Tuning a nanobody against a bacterial STAS domain

The target is a bacterial STAS domain-containing protein, possibly just one domain of it. The site is a helical surface and an adjoining loop, where hydrophobic and charged side chains sit close together. The binder is a 125-residue nanobody.

Target sequence: MIHVKERVLNGGTIAVMVDGVLDEAGVMVLKDVFGQHLPEKRKVLLDLEGVVHVTREGIGFLYEIREAVNITNLPEFVKLETRARKI

Starting nanobody: QVQLVESGGGSVQAGGSLRLSCVASGDTDIIRMMGWFRQAPGKEREGVAALNKKFGWTYYADSVKGRFTVSLDNAKNTVYLQMNSLKPEDTALYYCAAGRIFTRDILEPSKYDYWGQGTQVTVSA

This is the structural model for those sequences.
């Protein structure tokens, strides 16, 4: 189960805060959220502080958006899980 | 290595329509974004429309928004540019491009790794 909160920061950046498990269902939620902002050329900050687990599908999604979204608070366990993807 | 071949350019009167096609071949699995760029005589190459290949998110220059539509047929590795309500200022050499990394600067030519040879679009008053 994933919970997502959105907040507009100073300068118009969209902060997307995520809690829980980033799995295939969570990717679908984030795809919809980012689909509302990225085509409008908005800056997006993805905050993963509240994430307790990331599946293979979640890691693939993070890799795909790595240069389009500012990813912050990436958990250490995710960094270890991405060694095969050269992150 | 990726090869891109554009087609569909031509001459039309103002208000007319054209559809450009770009077929990608080679190592197409490495492509993460595709886009259309144009260059008029005496001007810099500029981004027109682009998309993220995996999720289909589309991007448009302000000058073409509402008139042009970019789309992708993944099965054919073909990206399209539907150009409606054409204006003389749309006259340019149109290029297809592909990039290996999806980035927020998707309309910036410098972010693209592979380029087609271009197809001419001419719009007369």
């Amino acid at each position: 189960m994933i919970h997502v909160k959105e907040r507009v920061l100073n300068g118009g950046t969209i902060a997307v805060m995520v809690d829980g498990v980033l799995d295939e269902a969570g990717v679908m939620v984030l795809k919809d959220v980012f689909g509302q902002h990225l085509p409008e050329k908005r800056k997006v900050l993805l905050d993963l502080e509240g994430v307790v687990h990331v599946t293979r599908e979640g890691i693939g999604f993070l890799y795909e958006i790595r240069e389009a979204v500012n990813i912050t608070n990436l958990p250490e366990f995710v960094k270890l899980e991405t060694r095969a993807r050269k992150i | 290595q990726v090869q891109l071949v554009e087609s569909g350019g031509g001459s039309v009167q103002a208000g007319g329509s054209l559809r450009l096609s770009c077929v990608a071949s080679g190592d197409t699995d490495i492509i993460r974004m595709m886009g259309w760029f144009r260059q008029a005589p005496g001007k810099e190459r500029e981004g027109v429309a682009a998309l993220n290949k995996k999720f289909g998110w589309t991007y448009y220059a302000d000058s073409v928004k509402g008139r042009f539509t970019v789309s992708l047929d993944n099965a054919k590795n073909t990206v399209y540019l539907q150009m409606n309500s054409l204006k003389p200022e749309d006259t340019a050499l149109y290029y297809c491009a592909a990039g290996r990394i999806f980035t927020r600067d998707i309309l910036e030519p410098s972010k693209y790794d592979y380029w087609g040879q271009g197809t001419q679009v001419t719009v007369s008053a």

All structures and binding outcomes here are predictions from modeled complexes, not measurements. Numbering runs sequentially along each chain, with no antibody scheme. Mutations are always in the nanobody, and each round is compared with the parent sequence, meaning the best design so far.

Round 1 makes Phe102→Leu and Arg104→Lys in CDR3. Phe102 rests against the target's Leu38 and Ala68, while Arg104 touches its Ala68 and the like-charged Lys43. Versus the parent sequence, the pair is predicted to bind far worse. No reliable complex emerges. Leucine gives up the aromatic ring and lysine keeps the positive charge, but their effects can't be separated.

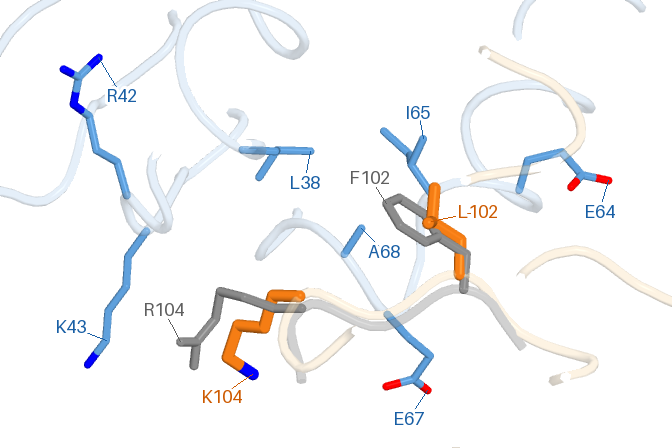
Phe102→Leu and Arg104→Lys near target Leu38, Lys43 and Ala68, with old side chains gray, new ones orange and target residues blue. Here and below, any dashes link polar atoms that lie close in one sampled model; the description keeps to bonds found in a majority of the models.

Round 2 combines Phe55→Ala and Trp57→Leu in CDR2 with Phe102→Met. Phe55 contacts the target's Lys31, Phe61 and Glu64, and Trp57 spans its Lys31, Phe34, Gly35, Leu38, Pro39 and Ile65. The modeled complex is likely much looser than the parent's, and its geometry is uncertain. Removing three aromatic rings probably sacrifices too much buried surface.

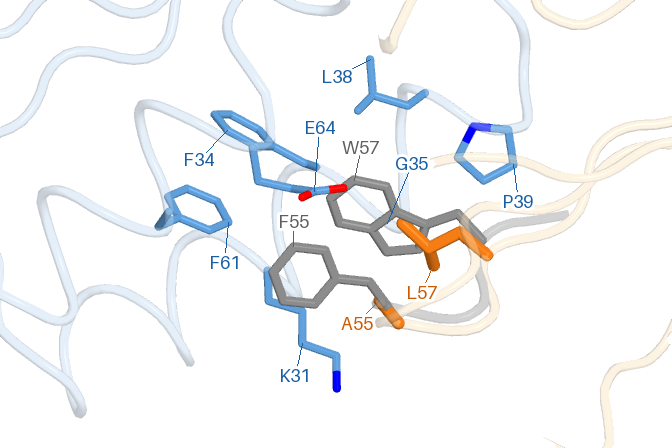
Phe55→Ala and Trp57→Leu overlaid on the parent's pose, near target Lys31, Phe34, Leu38 and Phe61.

Round 3 is Lys53→Thr, at a CDR2 position with no steady target contact. Here the prediction is that binding is up, so this becomes the parent sequence. Thr53 makes no steady contact either. Elsewhere, the binder's Arg32 adds packing to its salt bridge with target Glu64, while Asn52 and Thr103 lose hydrogen bonds and Arg104 leaves target Ala68. These shifts don't clearly explain the gain, which may come from loop shape.

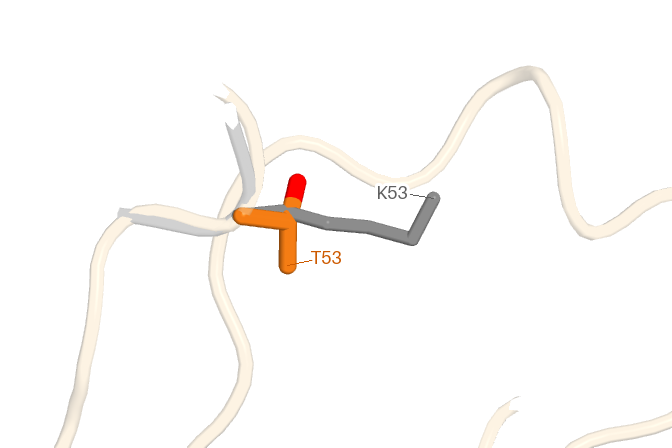
Lys53→Thr, with no target residue near enough to draw.

Round 4 tries Thr53→Arg, Thr58→Lys and Lys111→Asp. Thr58 grazes target Pro39, and the other two have no steady partner. This variant is predicted to be a weaker binder than the parent. Contacts at the mutated positions are unchanged. The binder's Asn52 and Arg104 regain their lost contacts, but Arg32 loses its packing against target Glu64 and Trp57 slips off target Pro39. A long cation at 53 may be undoing the previous round, though it isn't tested alone.

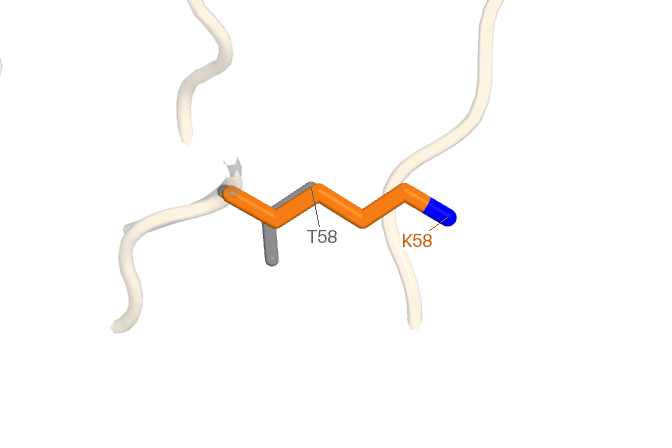
Thr58→Lys, with no target residue close enough to show.

Round 5 pairs Arg32→Asp in CDR1 with Trp57→Val, replacing the salt bridge partner of target Glu64 and the ring that covers target Phe34 and Leu38. This form is expected to grip the target far less tightly, and it finds no dependable placement. Aspartate could repel Glu64, and valine is probably too small to stand in for tryptophan.

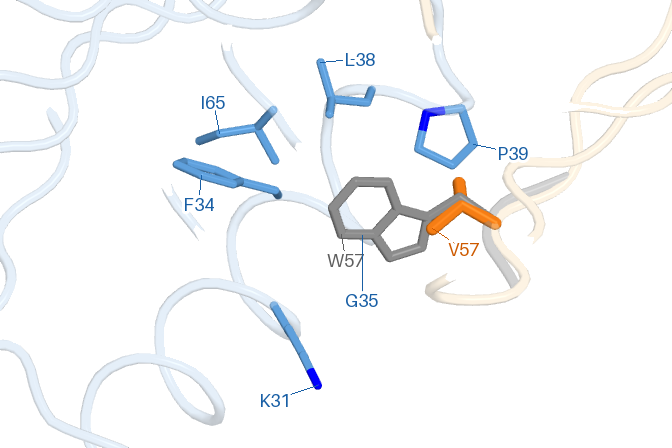
Trp57→Val overlaid on the parent's pose, beside target Phe34, Gly35, Leu38 and Pro39.

Round 6 makes Trp57→Met, Tyr59→Leu and Thr103→Asn. Trp57 and Tyr59 share the target's Leu38 and Pro39, while Thr103 brushes its Glu67 and Ala68. With these mutations, predicted binding is much poorer, and the model can't settle on a complex. Both aromatic replacements stay hydrophobic, hinting that flat shape matters too, although Asn103 may contribute.

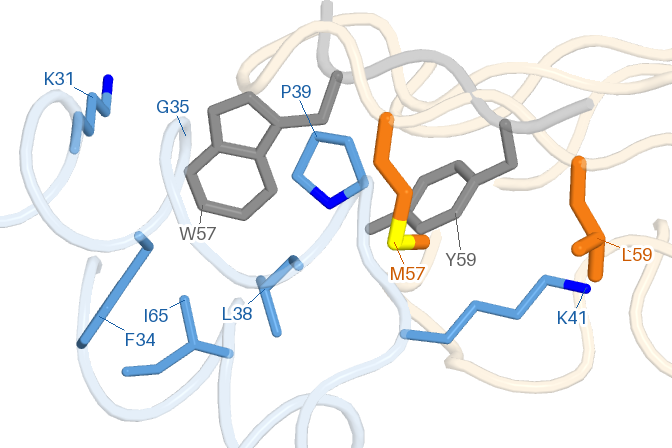
Trp57→Met and Tyr59→Leu near target Phe34, Leu38, Pro39 and Lys41.

Round 7 is Thr58→Asp alone, at the residue that skims target Pro39. Versus the parent sequence, it is predicted to bind far worse, with no trustworthy docking. So light a contact doesn't explain that. Aspartate might disturb the strand holding Trp57 and Tyr59, or be repelled by target Glu40.

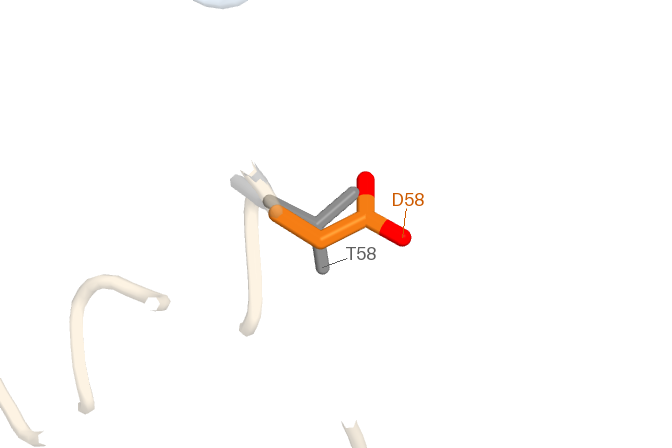
Thr58→Asp overlaid on the parent's pose, with no target residue in drawing range.

Round 8 is Thr103→Asp, where threonine lightly touches target Glu67 and Ala68. The computed complex is likely far looser than the parent's, and its arrangement is unresolved. A carboxylate beside Glu67 plausibly causes repulsion.

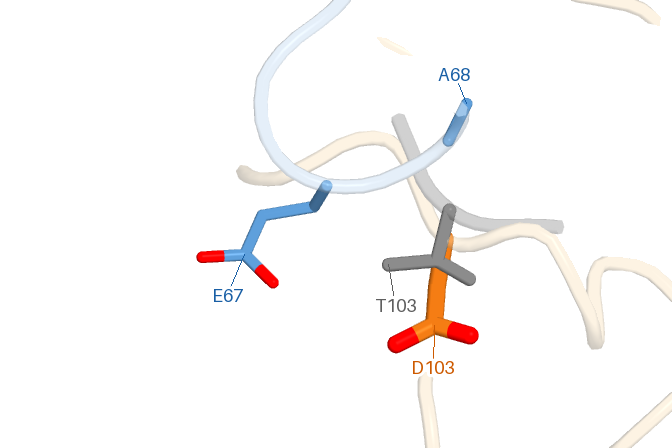
Thr103→Asp overlaid on the parent's pose, next to target Glu67 and Ala68.

Round 9 combines Phe55→Ile and Tyr59→Leu. Phe55 lies against the target's Lys31, Phe61 and Glu64, and Tyr59 against its Leu38 and Pro39. The call is that predicted binding is sharply down. No convincing complex forms even with Trp57 intact, suggesting that at least one flanking ring matters in its own right.

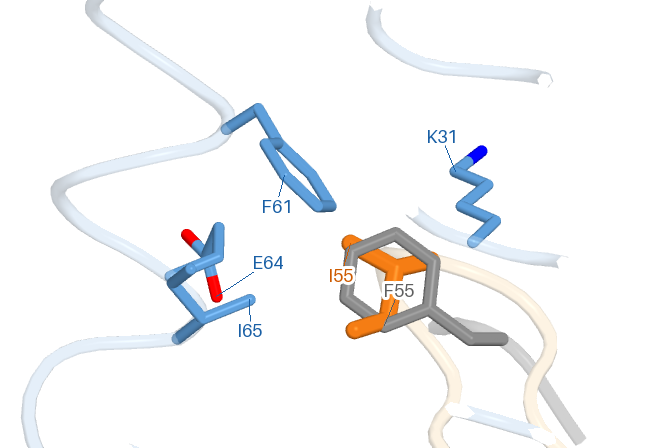
Phe55→Ile among target Lys31, Phe61, Glu64 and Ile65.

Round 10 makes Thr58→Lys, Thr103→Val and Arg104→His. The threonines only graze the target, and Arg104 presses against its positively charged Lys43. This variant is predicted to be a stronger binder than the parent, and all three mutations carry forward. Lys58 and Val103 keep the same light contacts. His104 nestles against target Lys41, Arg42, Lys43 and Ala68 and hydrogen bonds to the Arg42 backbone. A mostly neutral histidine plausibly relieves repulsion from this basic loop, though no variant isolates it.

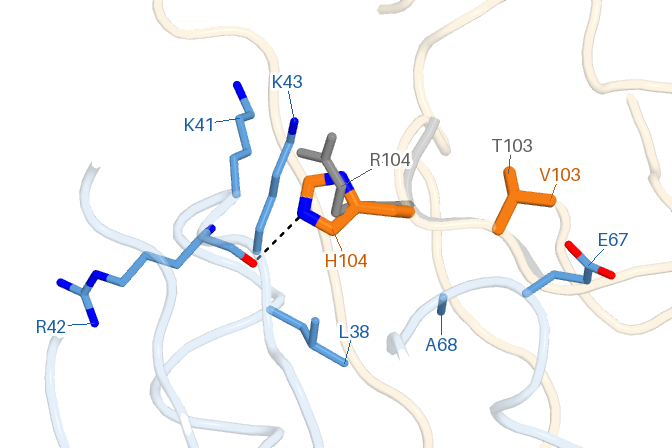
Arg104→His and Thr103→Val near target Lys41, Arg42, Lys43, Glu67 and Ala68.

Round 11 pairs Met33→Gln in CDR1 with Asn52→Ser in CDR2, neither of which steadily touches the target in the parent. This form is predicted to grip the target more tightly and becomes the parent sequence. The new residues also stay off the target. However, the binder's Phe55 now reaches target Ile65 and Val103 settles against target Glu67, while Phe102 lets go of target Leu38. The benefit seems indirect, perhaps from repositioned loops.

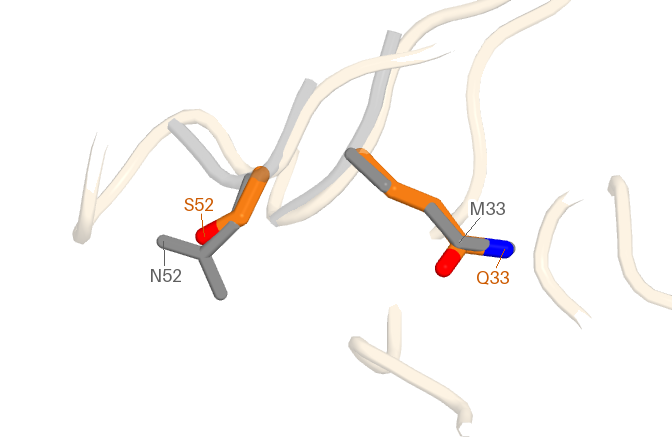
Met33→Gln and Asn52→Ser, with no target residue near enough to draw.

Round 12 tries Ile101→Leu and Phe102→Tyr in CDR3, whose current partners are target Glu67 and Ala68 respectively. With both made, predicted binding is poorer. Tyr102 keeps Ala68 and adds target Ile65, but Leu101 only skims target Arg66 and Glu67. Looser packing at 101 or a partly buried hydroxyl at 102 could be the cost.

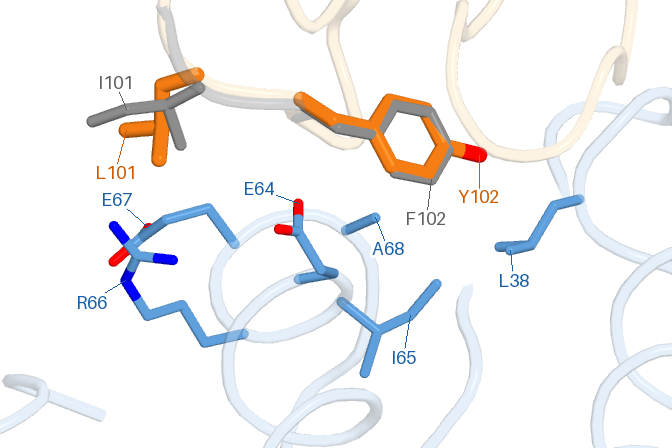
Ile101→Leu and Phe102→Tyr near target Ile65, Arg66, Glu67 and Ala68.

Round 13 is Val103→Asn, replacing a side chain seated against target Glu67. Versus the parent sequence, it is predicted to bind worse. Asn103 merely brushes target Glu67 and Ala68. Valine's compact, nonpolar branch probably fits the glutamate's carbon stem better than an amide does.

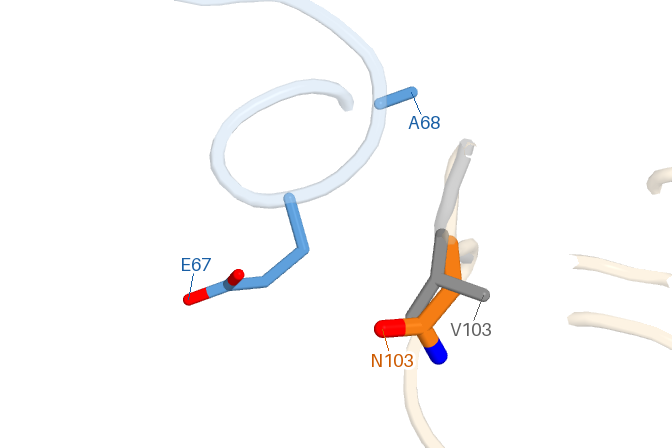
Val103→Asn beside target Glu67 and Ala68.

Round 14 combines Trp57→Val and Phe102→Met. Trp57 covers the target surface from Lys31 to Pro39, and Phe102 touches target Ala68. The modeled complex is likely much looser than the parent's, with no well-defined binding mode. Arg32 is intact this time, so its salt bridge apparently can't make up for losing both rings.

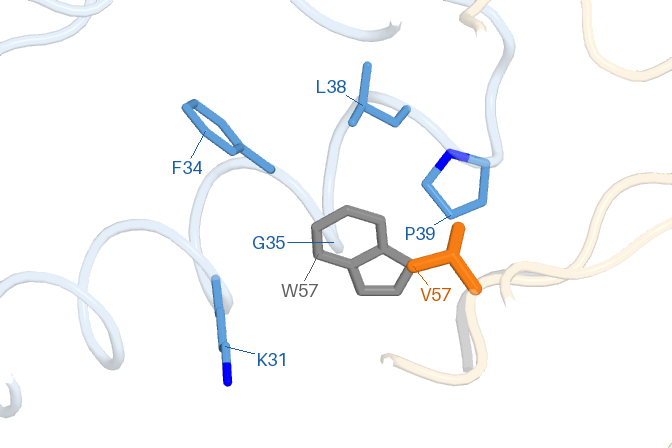
Trp57→Val overlaid on the parent's pose, near target Lys31, Phe34, Leu38 and Pro39.

Round 15 makes Lys58→Val, Tyr59→Met and His104→Phe. Lys58 grazes target Pro39, and Tyr59 leans on target Leu38 and Pro39. His104 by now touches target Lys43 and Ala68 and shares a backbone hydrogen bond with target Glu67. The call is that predicted binding is far down. Val58 brushes target Leu38, Met59 keeps tyrosine's partners and adds target Lys41, and Phe104 reaches target Phe34, Leu38, Val44, Ala68 and Val69. Meanwhile Trp57 loses target Pro39, and Lys41 loses its backbone hydrogen bond with framework Tyr60 and salt bridge with framework Asp62. The new hydrophobic contacts may pull the nanobody away from these anchors.

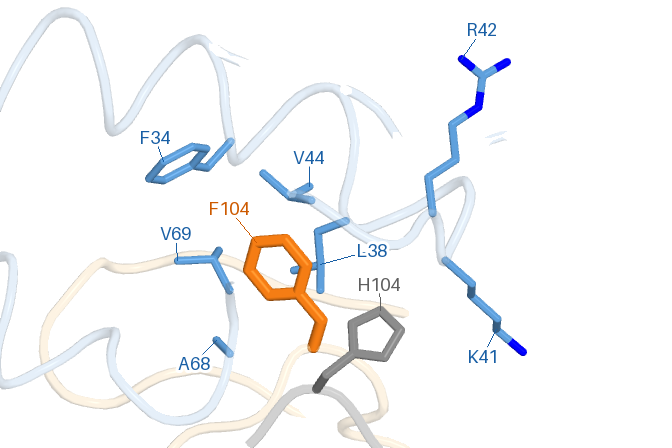
His104→Phe among target Phe34, Leu38, Val44, Ala68 and Val69.

Round 16 is Arg32→Thr, at the residue that lies along target Glu64 and pairs with its charge. This variant is predicted to be a weaker binder than the parent. Thr32 hardly reaches Glu64 and the salt bridge is gone, suggesting that arginine's length and charge are both useful.

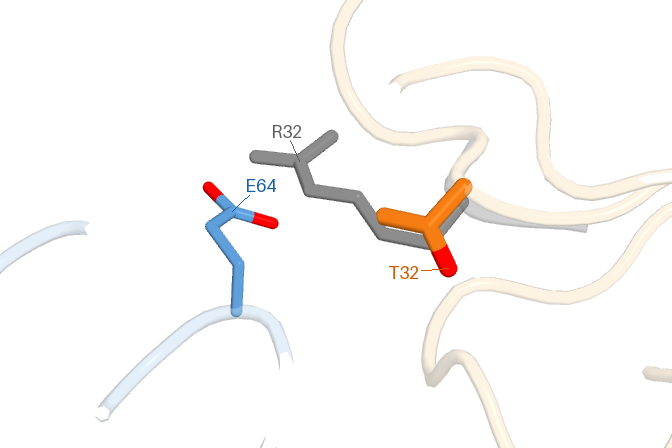
Arg32→Thr next to target Glu64.

Round 17 pairs Arg32→His with Leu107→Gln in CDR3. Arg32 is the partner of target Glu64, and Leu107 just brushes target Lys41. This form is expected to grip the target far less tightly, and its position is uncertain. Histidine is probably too short and too weakly charged for the bridge. The drop exceeds threonine's, so Leu107 may also matter, perhaps by supporting CDR3.

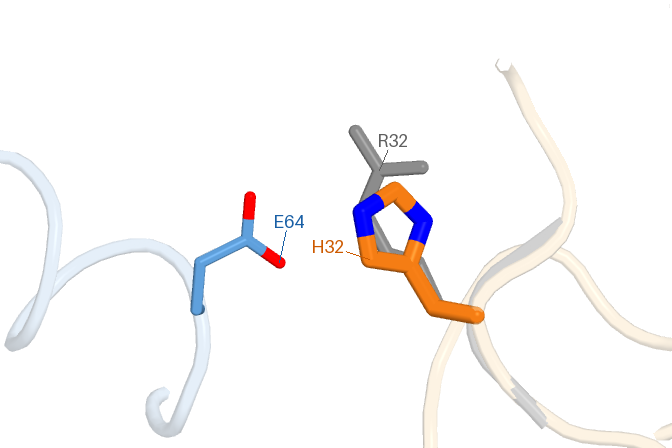
Arg32→His overlaid on the parent's pose, near target Glu64.

Round 18 makes Arg32→Tyr, Phe102→Asp and Val103→Ile, whose current partners are target Glu64, Ala68 and Glu67 respectively. With these mutations, predicted binding is much poorer, and no credible complex appears. Losing the cation while adding an acid near two glutamates is a likely cause, and Ile103 can't be judged separately.

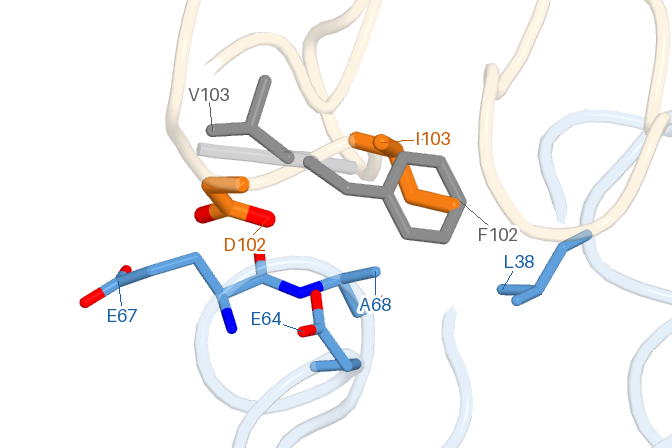
Phe102→Asp and Val103→Ile overlaid on the parent's pose, near target Leu38, Glu64, Glu67 and Ala68.

Round 19 combines Tyr59→Arg and Phe102→Trp. Tyr59 rests on target Leu38 and Pro39, and Phe102 on target Ala68. Versus the parent sequence, the pair is predicted to bind far worse, without a reliable placement. Arginine would bring positive charge to a hydrophobic spot near target Lys41, and tryptophan may be too bulky.

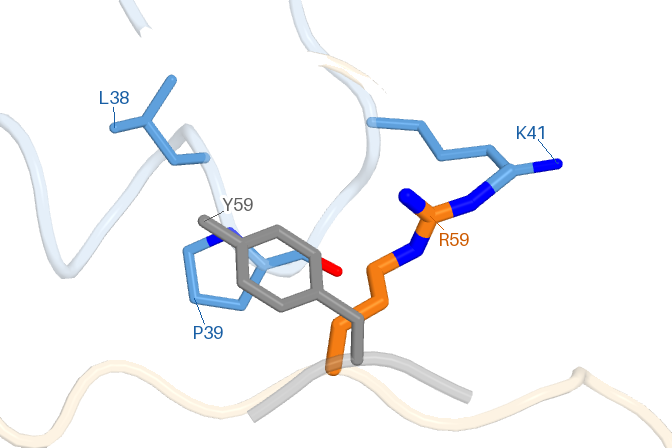
Tyr59→Arg near target Leu38, Pro39 and Lys41.

The best design overall comes from round 11 and carries Met33→Gln, Asn52→Ser, Lys53→Thr, Thr58→Lys, Thr103→Val and Arg104→His. It is predicted to bind far better than the start, with a confidently modeled interface.

Final sequence: QVQLVESGGGSVQAGGSLRLSCVASGDTDIIRQMGWFRQAPGKEREGVAALSTKFGWKYYADSVKGRFTVSLDNAKNTVYLQMNSLKPEDTALYYCAAGRIFVHDILEPSKYDYWGQGTQVTVSA

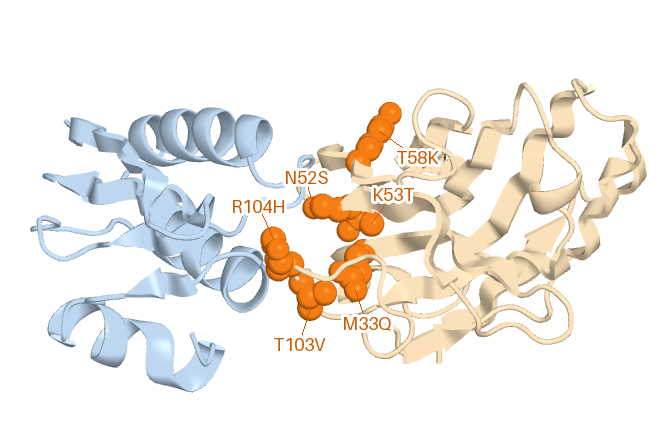
The whole final complex, with the target pale blue, the nanobody pale orange and side chains that differ from the start as orange spheres.

For this target, the predictions favor aromatic rings at binder positions 55, 57 and 59, covering the surface around target Phe34, Leu38, Pro39 and Phe61, plus Phe102 against target Ala68. These rings are only ever mutated alongside other residues, so the evidence is strongest for the group. Target Glu64 favors a long cation at binder position 32, with the binder's Lys54 alongside. Target Glu67 suits branched nonpolar residues at 101 and 103, and a mostly neutral histidine at 104 suits the basic loop around target Lys43. The framework holds that loop too, with Tyr60 and Asp62 engaging target Lys41, and Lys65 pairing with target Glu40.

Away from the interface, the models prefer threonine to lysine at binder position 53 and favor Gln33 with Ser52. They disfavor aspartate at 58 or 103, asparagine at 103, trading the aromatic rings for aliphatic side chains, and extra hydrophobic contact that comes at the expense of the framework anchors.